The binder, an antibody Fv, covered a patch of helix, strand and loop on an NAD(P)H-binding protein from Enterococcus cecorum, where nonpolar side chains lay among acidic and basic ones. All structures and outcomes described here were computed by a structure prediction model, and none was tested experimentally.

Target sequence: MKYRNILILGAAGQIARKLTTKLLLDSDLDIILYCRNVGQRLGLHHSRVTLVDGLFSEAAKLSELVSIVDLVYINTMENPKDIRVIAEVLEKYPKVKLIGASMAGLHDEVLVN

Starting design: VH: QVQLQESGPGLVAPSQSLSITCTVSGFSLDSHFVNWVRQPPGKGLEWLGMINTLGITRYNSALKSRLSISKDNSKSQVFLKMNSLHTDDTARYYCARGNKEGMDYWGQGTTLTVSS VL: DIVLTQSPASLSASVGETVTITCRASGNLYKYLAWYQQKQGKSPQLLVYYADKLADGVPSRFSGSGSGTQYSLKINSLQPDDFGSYYCQHGESYSPTFGGGTKLEIK

Backbone model:
Amino acid sequence: MKYRNILILGAAGQIARKLTTKLLLDSDLDIILYCRNVGQRLGLHHSRVTLVDGLFSEAAKLSELVSIVDLVYINTMENPKDIRVIAEVLEKYPKVKLIGASMAGLHDEVLVN
Amino acid sequence: QVQLQESGPGLVAPSQSLSITCTVSGFSLDSHFVNWVRQPPGKGLEWLGMINTLGITRYNSALKSRLSISKDNSKSQVFLKMNSLHTDDTARYYCARGNKEGMDYWGQGTTLTVSS
Amino acid sequence: DIVLTQSPASLSASVGETVTITCRASGNLYKYLAWYQQKQGKSPQLLVYYADKLADGVPSRFSGSGSGTQYSLKINSLQPDDFGSYYCQHGESYSPTFGGGTKLEIK
């Protein structure tokens, strides 16, 4: 498989929840789900899922997560400062693929071999 | 004075489990991650896995089903467990501090012999 | 997974010579490549990180270079203490790997 690990930012959003379910059914990916209050909002328990609670402003935590994944999926983000923080972190990890706000782009990268 | 020190059983029978402890000093496990690396006699280095500052682990894909890494930040200890040992698991086992750029401090290593 | 191929596997050289060891990657490393020295019976020691930065306390006769898929470690004016094994290593997000090693022996 081309990819093994994905970080989903904004994991409690409607699109991100559907994406998570689809990835667990249709792939062997290990998934890190990141958002504020993630444990309370998702309640998901799966051997391939890791829940990480945090803010998008926490650049150090984001850097730790990005360093251990192949893909980052950004769900829709409302705050331009958060987008800037994430972009700056990703500049340090050019091997990591970024896929934003598009199920079709992720489908092509992950689910189509 | 960054230091890492491995402590393990030395000799273990095949099919048994390995447990090695890495005790660290001079840095916090909250700020650096720790790698496990082994070296069979006369052979090269093989990365086994790591645990990052958030407690998230990654493993050598060939060994993943047999490996478990955990830590206790309050005791400054990192633990390596390996199940279903084979004689091929005979090696010197190291813990090493590092980041994506490299492993800057290494322990002295501890030798594991897997023999009947 | 990225495969690292070191060459040569072994090398004989005399004190005072200059040697170069290479590490070829199966994919772009973006300069995240380190070099380690291991003297017989000792733990590995970091020499170079980020392809070309010397670790603390490493003599300036060691230098690293490279980008993309091709990297080198150069040792100028070999000293008796430089003989041993050398390893390159890439820290990948989910599959860090070591090269097979280069044994540097006195001629």

Numbering is sequential along each chain rather than by an antibody scheme. H: and L: mark the binder's heavy and light chains, and residues without a prefix belong to the target.

In the starting design, CDR-H2 lay against the helical residues Lys61, Glu64, Leu65 and Ile68 and reached the strand residues Asn5 and Thr50. CDR-L1, CDR-L3 and CDR-H3 met the stretch from Lys92 to Lys95, with CDR-L3 also touching Arg4, Ser67 and Asp70. Framework salt bridges joined H:Lys64 to Asp30 and L:Asp1 to Arg4. Each trial was built on the best design so far and compared with it, and its mutations were kept only where stated.

## Trial 1

L:Tyr94, which rested against Arg4 and Asp70 from CDR-L3, was mutated to Arg. The result was a large predicted loss. The model could not place the binder with confidence, so no new contacts could be read. Arginine might pair with Asp70, but it removes an aromatic ring and brings positive charge toward Arg4.

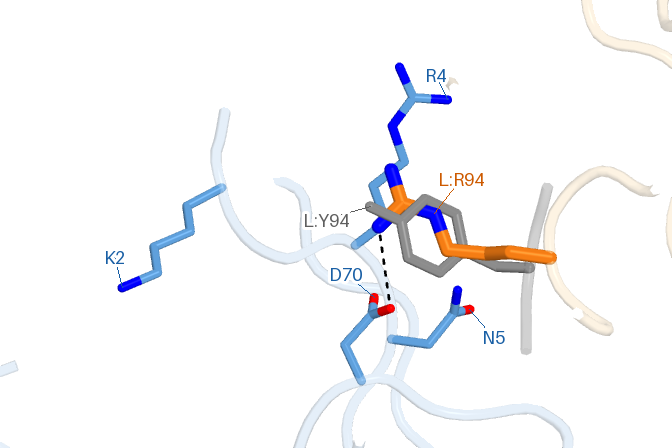
L:Tyr94 to Arg near Arg4, Asn5 and Asp70, with the old side chain gray, the new one orange and target residues blue, as in all close-ups. In every panel, a dashed line is a polar contact in that particular model; only those that persist from model to model count as bonds in the text.

## Trial 2

L:Tyr94 to Arg was combined with H:Thr53 to Ser and L:Ser93 to Ala. Besides the tyrosine's contacts with Arg4 and Asp70, the threonine had packed against and hydrogen-bonded to Glu64, and the serine had touched Ser67. Together they gave a predicted loss. H:Ser53 kept the hydrogen bond, and L:Ala93 reached both Ser67 and Ile68. L:Arg94 formed a salt bridge with Asp70 but sat close to Lys95, where repulsion may have offset it.

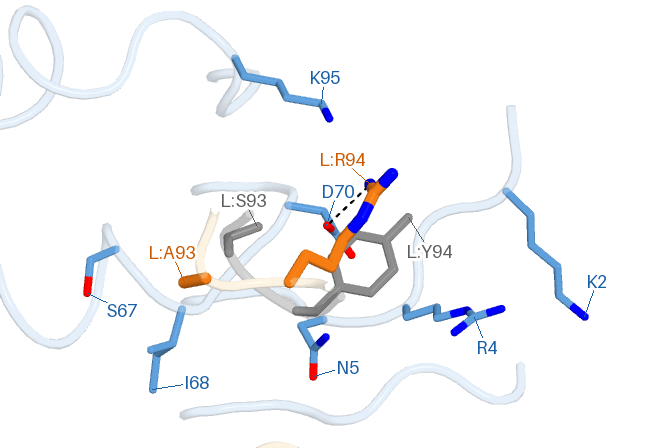
L:Tyr94 to Arg and L:Ser93 to Ala, with Arg4, Ser67, Ile68, Asp70 and Lys95.

## Trial 3

The mutations were H:Thr53 to Ser, L:Tyr30 to Phe and L:Ser93 to Thr. The old residues had contacted Glu64, the Pro94–Lys95 loop and Ser67, respectively. A predicted gain followed, and all three were carried forward. L:Phe30 kept the loop contacts, while H:Ser53 only grazed Glu64 and L:Thr93 lightly brushed Ser67 and Lys95. These contacts did not explain the gain, and no one mutation could be credited.

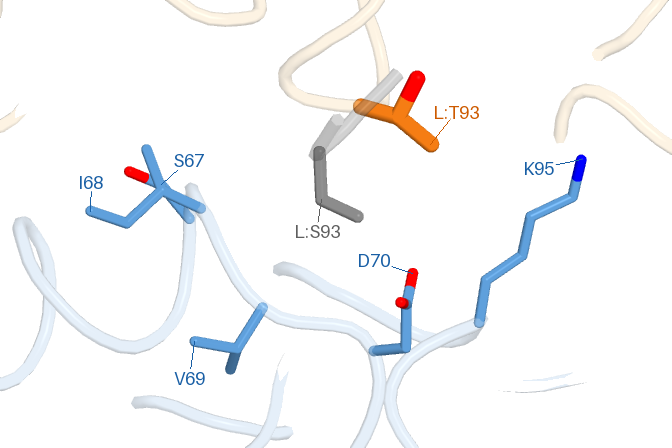
L:Ser93 to Thr, with Ser67, Ile68 and Lys95.

## Trial 4

In the new best design so far, L:Tyr94 lay against Ile68 and Asp70 and hydrogen-bonded to the latter. Mutating it alone to Arg produced a predicted loss. The arginine touched both residues and Val69, bonded to the Val69 backbone and made a salt bridge with Asp70. However, it approached Lys95, and H:Arg58 lost its packing against Asn5. A neutral hydrogen-bond donor seemed to suit this site better than a charged one.

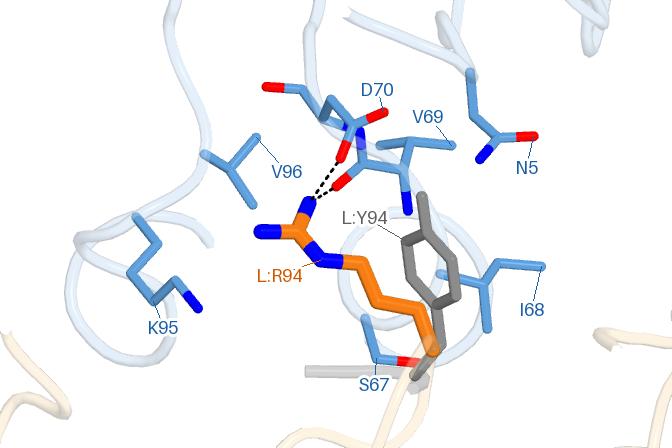
L:Tyr94 to Arg, with Ile68, Val69, Asp70 and Lys95.

## Trial 5

H:Leu54, in CDR-H2, was nestled against Lys61, Glu64 and Leu65 and was changed to Glu. The predicted loss was large, and no reliable binding arrangement emerged. Leucine can cover Leu65 and the aliphatic parts of its charged neighbours. A carboxylate would probably give up that packing and be repelled by Glu64, even with Lys61 nearby.

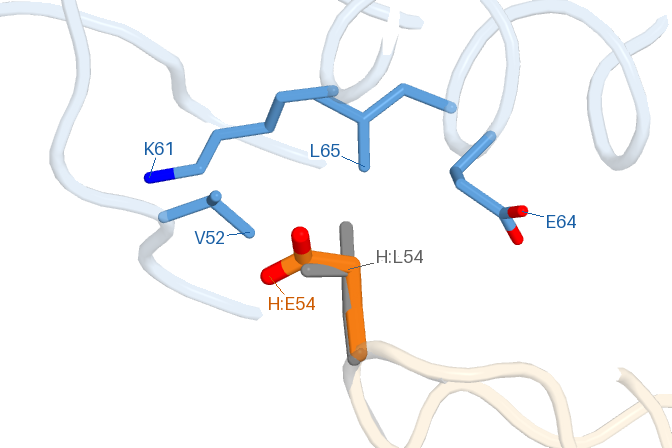
H:Leu54 to Glu, overlaid on the earlier design's pose, with Lys61, Glu64 and Leu65.

## Trial 6

This trial joined H:Arg58 to Phe with L:Asn28 to Gly and L:Thr93 to Phe. The arginine had packed against Asn5 and Ile68, hydrogen-bonding to Asn5 and the Ile68 backbone. L:Asn28 had skimmed Lys95, and L:Thr93 had skimmed Ser67 and Lys95. The combination brought a large predicted loss and left the binder's position uncertain. Phenylalanine cannot supply the arginine's hydrogen bonds, a plausible cause, although the light-chain mutations may also have contributed.

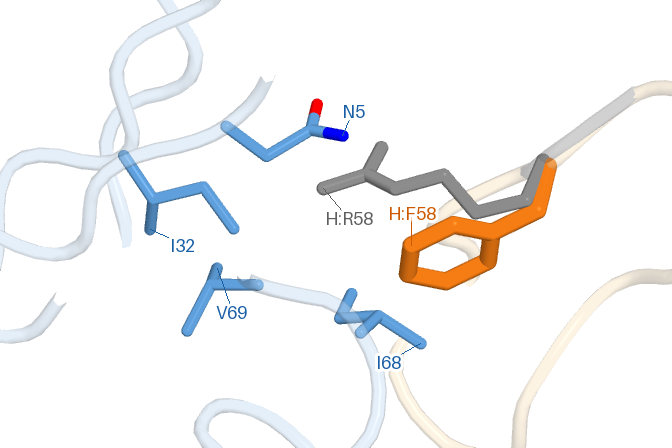
H:Arg58 to Phe, overlaid on the earlier design's pose, with Asn5, Ile32 and Ile68.

## Trial 7

L:Phe30, which leaned on Pro94 and Lys95, was returned to Tyr. The prediction was essentially unchanged, and Phe was retained. Tyrosine made the same contacts, so the ring appeared to do the work and the hydroxyl to matter little. This suggested that the gain in trial 3 owed more to H:Ser53, L:Thr93 or both.

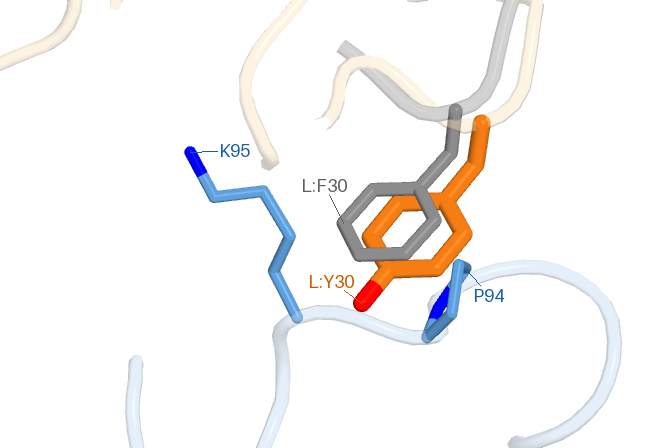
L:Phe30 to Tyr, with Pro94 and Lys95.

## Trial 8

Three conservative mutations were made: H:Leu54 to Ile, H:Arg58 to Lys and L:Phe30 to Tyr. The leucine had covered Lys61, Glu64 and Leu65, the arginine had bridged Asn5 and Ile68, and the phenylalanine had touched Pro94 and Lys95. A large loss was predicted, with no dependable pose. Since L:Tyr30 had been neutral alone, the heavy-chain pair was the likelier cause. Isoleucine branches closer to the backbone than leucine, and lysine lacks the broad guanidinium group that can bond to separate partners.

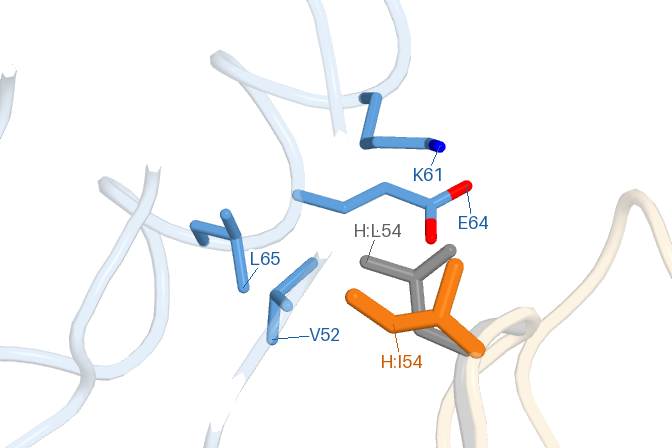
H:Leu54 to Ile, with Val52, Lys61, Glu64 and Leu65.

## Trial 9

H:Ser53 to Val, H:Ile56 to Leu and L:Glu92 to Gln were tested together. Previously, the serine had grazed Glu64, the isoleucine had sat against Thr50 and Ile68, and the glutamate had lain along Lys95. This set gave a large predicted loss, and the model did not settle on a placement. Lost polarity beside Glu64, altered shape against Ile68 and lost charge beside Lys95 were all possible causes.

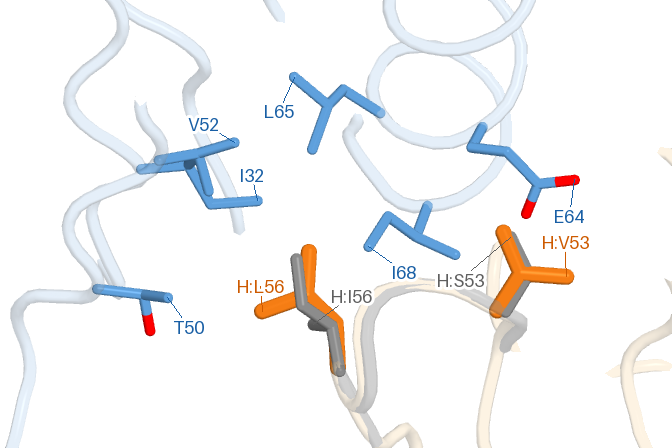
H:Ile56 to Leu and H:Ser53 to Val, overlaid on the earlier design's pose, with Thr50, Glu64 and Ile68.

## Trial 10

The mutations were H:Met50 to Tyr, L:Asn28 to Glu and L:Tyr94 to Ser. The methionine and asparagine had only marginal contacts, with Ile68 and Lys95 respectively, whereas the tyrosine had engaged Ile68 and Asp70. The outcome was a large predicted loss. H:Tyr50 packed against Ile68, but L:Glu28 found no consistent partner and H:Arg58 stopped packing against Asn5. L:Ser94 touched only Ile68, probably being too short to reach Asp70, which may account for part of the loss.

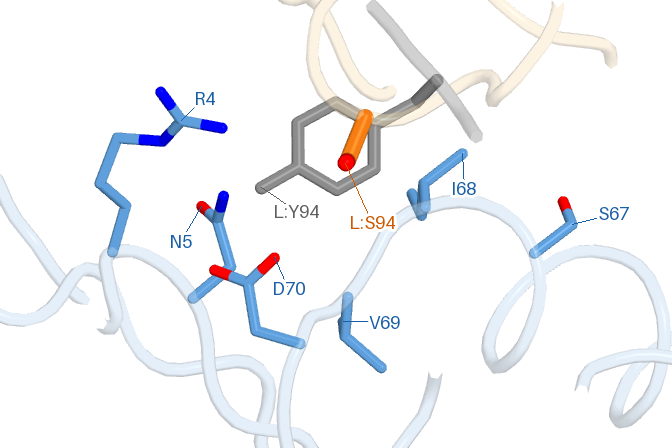
L:Tyr94 to Ser, with Asn5, Ile68 and Asp70.

## Trial 11

H:Asn52 to Ala was combined with H:Lys100 to Gly and L:Gly91 to Ala. The asparagine had lightly touched Glu64 and Ile68, the lysine had reached Tyr93 from CDR-H3, and the glycine had no stable target contact. Overall there was a predicted loss. H:Ala52 settled against Glu64, and the backbones of H:Ser53 and H:Leu54 gained hydrogen bonds to it. Neither H:Gly100 nor L:Ala91 held a target contact. Losing the Tyr93 contact, or disturbing either loop, may have outweighed the new bonds.

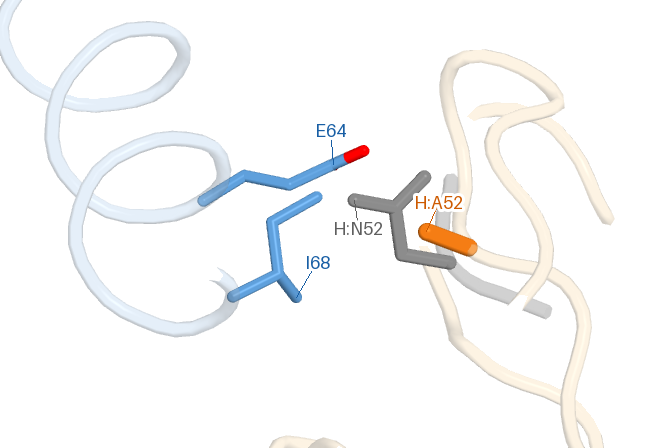
H:Asn52 to Ala, with Glu64 and Ile68.

## Trial 12

L:Tyr94, still touching Ile68 and hydrogen-bonded to Asp70, was mutated to Lys. This single change led to a large predicted loss. The lysine lay against Ile68 and Val69 and formed a salt bridge with Asp70, while the bridge between H:Lys64 and Asp30 disappeared. As with arginine, pairing with Asp70 apparently could not replace the fit of the rigid ring.

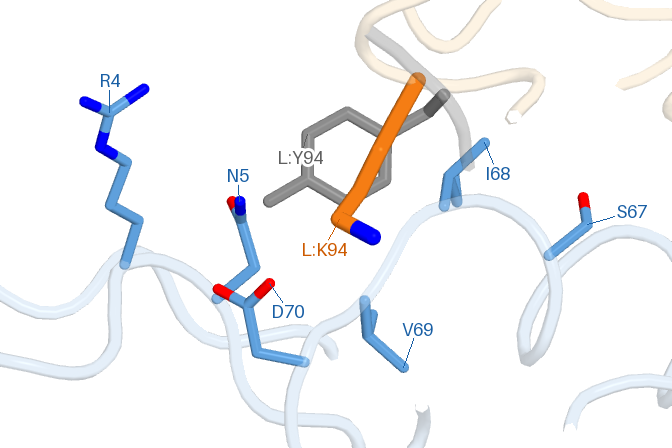
L:Tyr94 to Lys, with Ile68, Val69 and Asp70.

## Trial 13

This trial introduced H:Arg58 to Val, L:Glu92 to Asp and L:Tyr94 to Phe. The arginine had bonded to Asn5 and the Ile68 backbone, the glutamate had touched Lys95, and the tyrosine had met Ile68 and bonded to Asp70. The predicted loss was large.

H:Val58 kept only packing against Ile68. L:Phe94 lay against Asp70, Lys95 and Val96, its backbone bonding to Arg4. L:Asp92 formed a salt bridge with Lys95 and H:Ile56 reached Ile32, but L:Asp1 lost its bridge to Arg4. The rearranged contacts suggested that the binder had shifted without the side-chain hydrogen bonds of H:Arg58 and L:Tyr94.

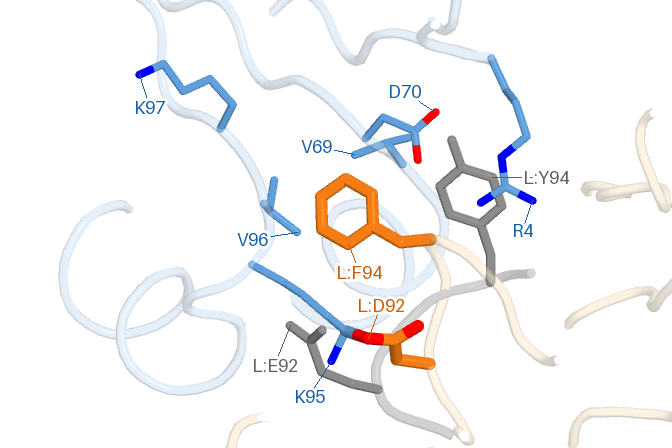
L:Tyr94 to Phe and L:Glu92 to Asp, with the old binder overlaid on the new pose and Arg4, Asp70, Lys95 and Val96 drawn.

## Trial 14

H:Ser53 to Ile, L:Thr93 to Lys and L:Tyr94 to Trp each enlarged a side chain. The serine had brushed Glu64, the threonine had brushed Ser67 and Lys95, and the tyrosine had engaged Ile68 and Asp70. A large predicted loss resulted, without a trustworthy pose. Crowding was one possible reason, as were a new positive charge near Lys95 and the missing tyrosine hydroxyl.

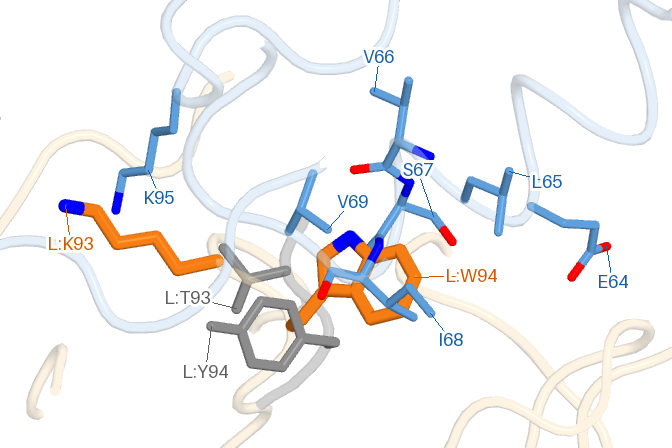
L:Tyr94 to Trp and L:Thr93 to Lys, overlaid on the earlier design's pose, with Ser67, Ile68 and Lys95.

## Trial 15

H:Asn52, in slight contact with Glu64 and Ile68, was mutated to Ile. This gave a predicted gain and was carried forward. The isoleucine packed against both residues, and the backbones of H:Ser53 and H:Leu54 hydrogen-bonded to Glu64. Those bonds had also appeared with alanine in trial 11, so replacing the asparagine may have let Glu64 approach the loop. Isoleucine additionally offered a nonpolar surface to Ile68.

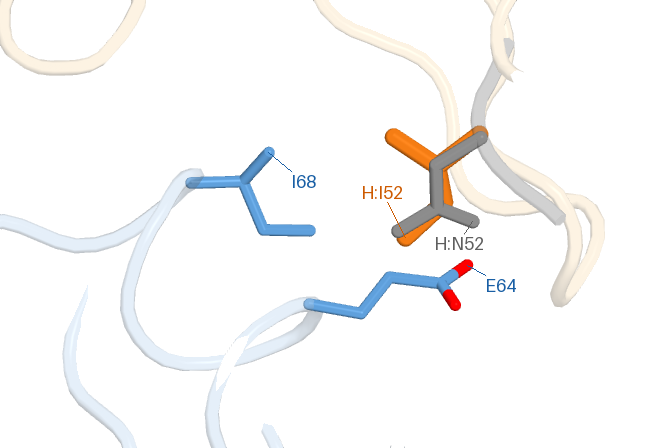
H:Asn52 to Ile, with Glu64 and Ile68.

## Trial 16

L:Tyr94 now hydrogen-bonded to Asn5 and Asp70 and packed against both, as well as Ile68 and Val69. Changing it to Arg yielded a predicted loss. The arginine made only a salt bridge with Asp70 and lay near Lys95, and H:Lys100 lost a hydrogen bond to the Lys92 backbone. One ion pair was probably a poor exchange for the tyrosine's broad contact.

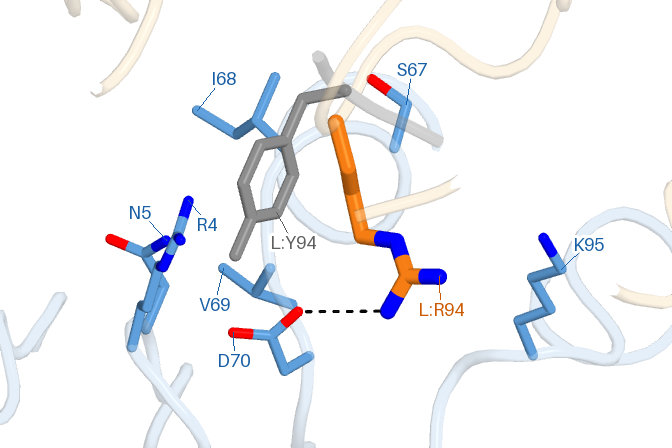
L:Tyr94 to Arg, with Asn5, Ile68, Val69, Asp70 and Lys95.

## Trial 17

H:Lys100 to Gly and L:Glu92 to Asp accompanied L:Tyr94 to Arg. The lysine had touched Tyr93 and bonded to the Lys92 backbone, the glutamate had rested on Lys95, and the tyrosine had spanned Asn5, Ile68, Val69 and Asp70. The model predicted a large loss.

L:Asp92 paired with Lys95 and L:Arg94 with Asp70, but the arginine also pressed against Ile68 and the like-charged Lys95. H:Gly100 made no lasting contact, and H:Arg58 lost its packing against Asn5. The loss exceeded that from L:Arg94 alone, plausibly because the CDR-H3 contact was gone.

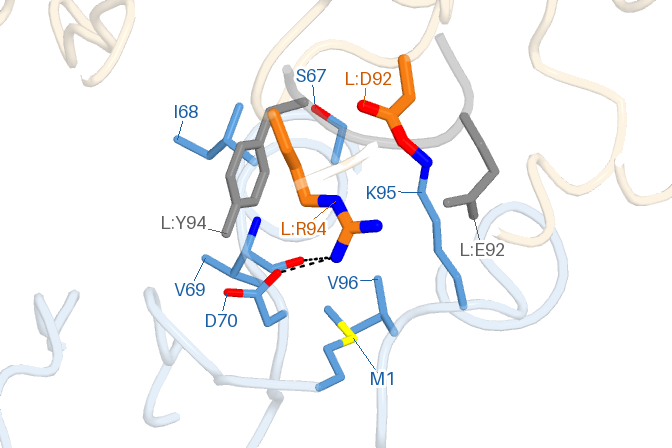
L:Tyr94 to Arg and L:Glu92 to Asp, with Ile68, Asp70 and Lys95.

## Trial 18

The mutations were H:Asn99 to Pro, L:Phe30 to Tyr and L:Tyr94 to Arg. The asparagine had no consistent target contact, the phenylalanine had lain on Pro94 and Lys95, and the tyrosine had engaged Asn5, Ile68, Val69 and Asp70. The trial ended in a predicted loss. H:Pro99 likewise stayed off the target, and L:Tyr30 preserved the loop contacts. L:Arg94 touched only Asp70, forming a salt bridge, and H:Lys100 lost its bond to Lys92. The resemblance to trial 16 pointed to the tyrosine's removal, even without a close approach to Lys95.

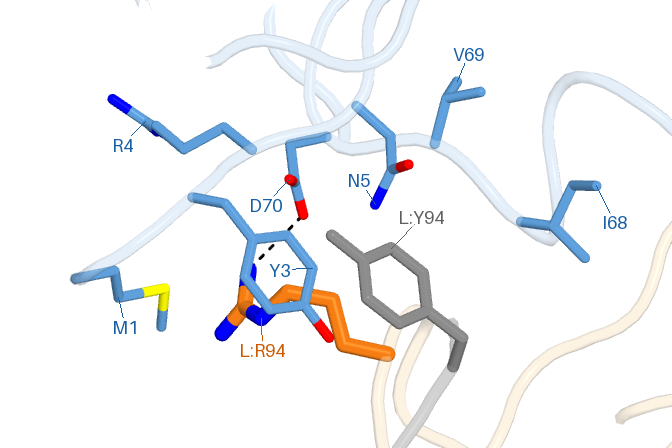
L:Tyr94 to Arg, with Asn5, Ile68, Val69 and Asp70.

## The resulting design

The best design overall came from trial 15 and carried H:Asn52 to Ile, H:Thr53 to Ser, L:Tyr30 to Phe and L:Ser93 to Thr. It showed a large predicted gain over the start, and its interface was modelled with confidence.

Final design: VH: QVQLQESGPGLVAPSQSLSITCTVSGFSLDSHFVNWVRQPPGKGLEWLGMIISLGITRYNSALKSRLSISKDNSKSQVFLKMNSLHTDDTARYYCARGNKEGMDYWGQGTTLTVSS VL: DIVLTQSPASLSASVGETVTITCRASGNLFKYLAWYQQKQGKSPQLLVYYADKLADGVPSRFSGSGSGTQYSLKINSLQPDDFGSYYCQHGETYSPTFGGGTKLEIK

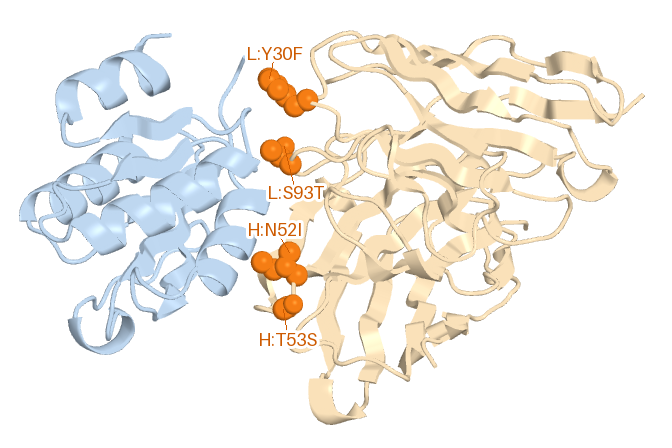
The whole final complex, with the target pale blue, the binder pale orange and side chains that differ from the start as orange spheres.

Against this target, the predictions favored a nonpolar CDR-H2 surface on the helix bearing Glu64 and Ile68. Isoleucine at H:52 and leucine at H:54 had support from single mutations, and the loop backbone supplied hydrogen bonds to Glu64. Isoleucine at H:56, arginine at H:58 for Asn5 and the Ile68 backbone, and lysine at H:100 for Lys92 and Tyr93 also appeared important, though they were changed only in combinations. The same caveat applied to the small polar residues at H:53 and L:93.

In the light chain, the predictions favored tyrosine at L:94, with its ring against Ile68 and Val69 and hydrogen bonds to Asn5 and Asp70. Either phenylalanine or tyrosine served at L:30, against Pro94 and Lys95. They disfavored glutamate at H:54, positive charge at L:94, and combinations that enlarged H:53 or replaced H:Arg58. New salt bridges to Asp70 or Lys95 never made up for lost packing and hydrogen bonds in these models.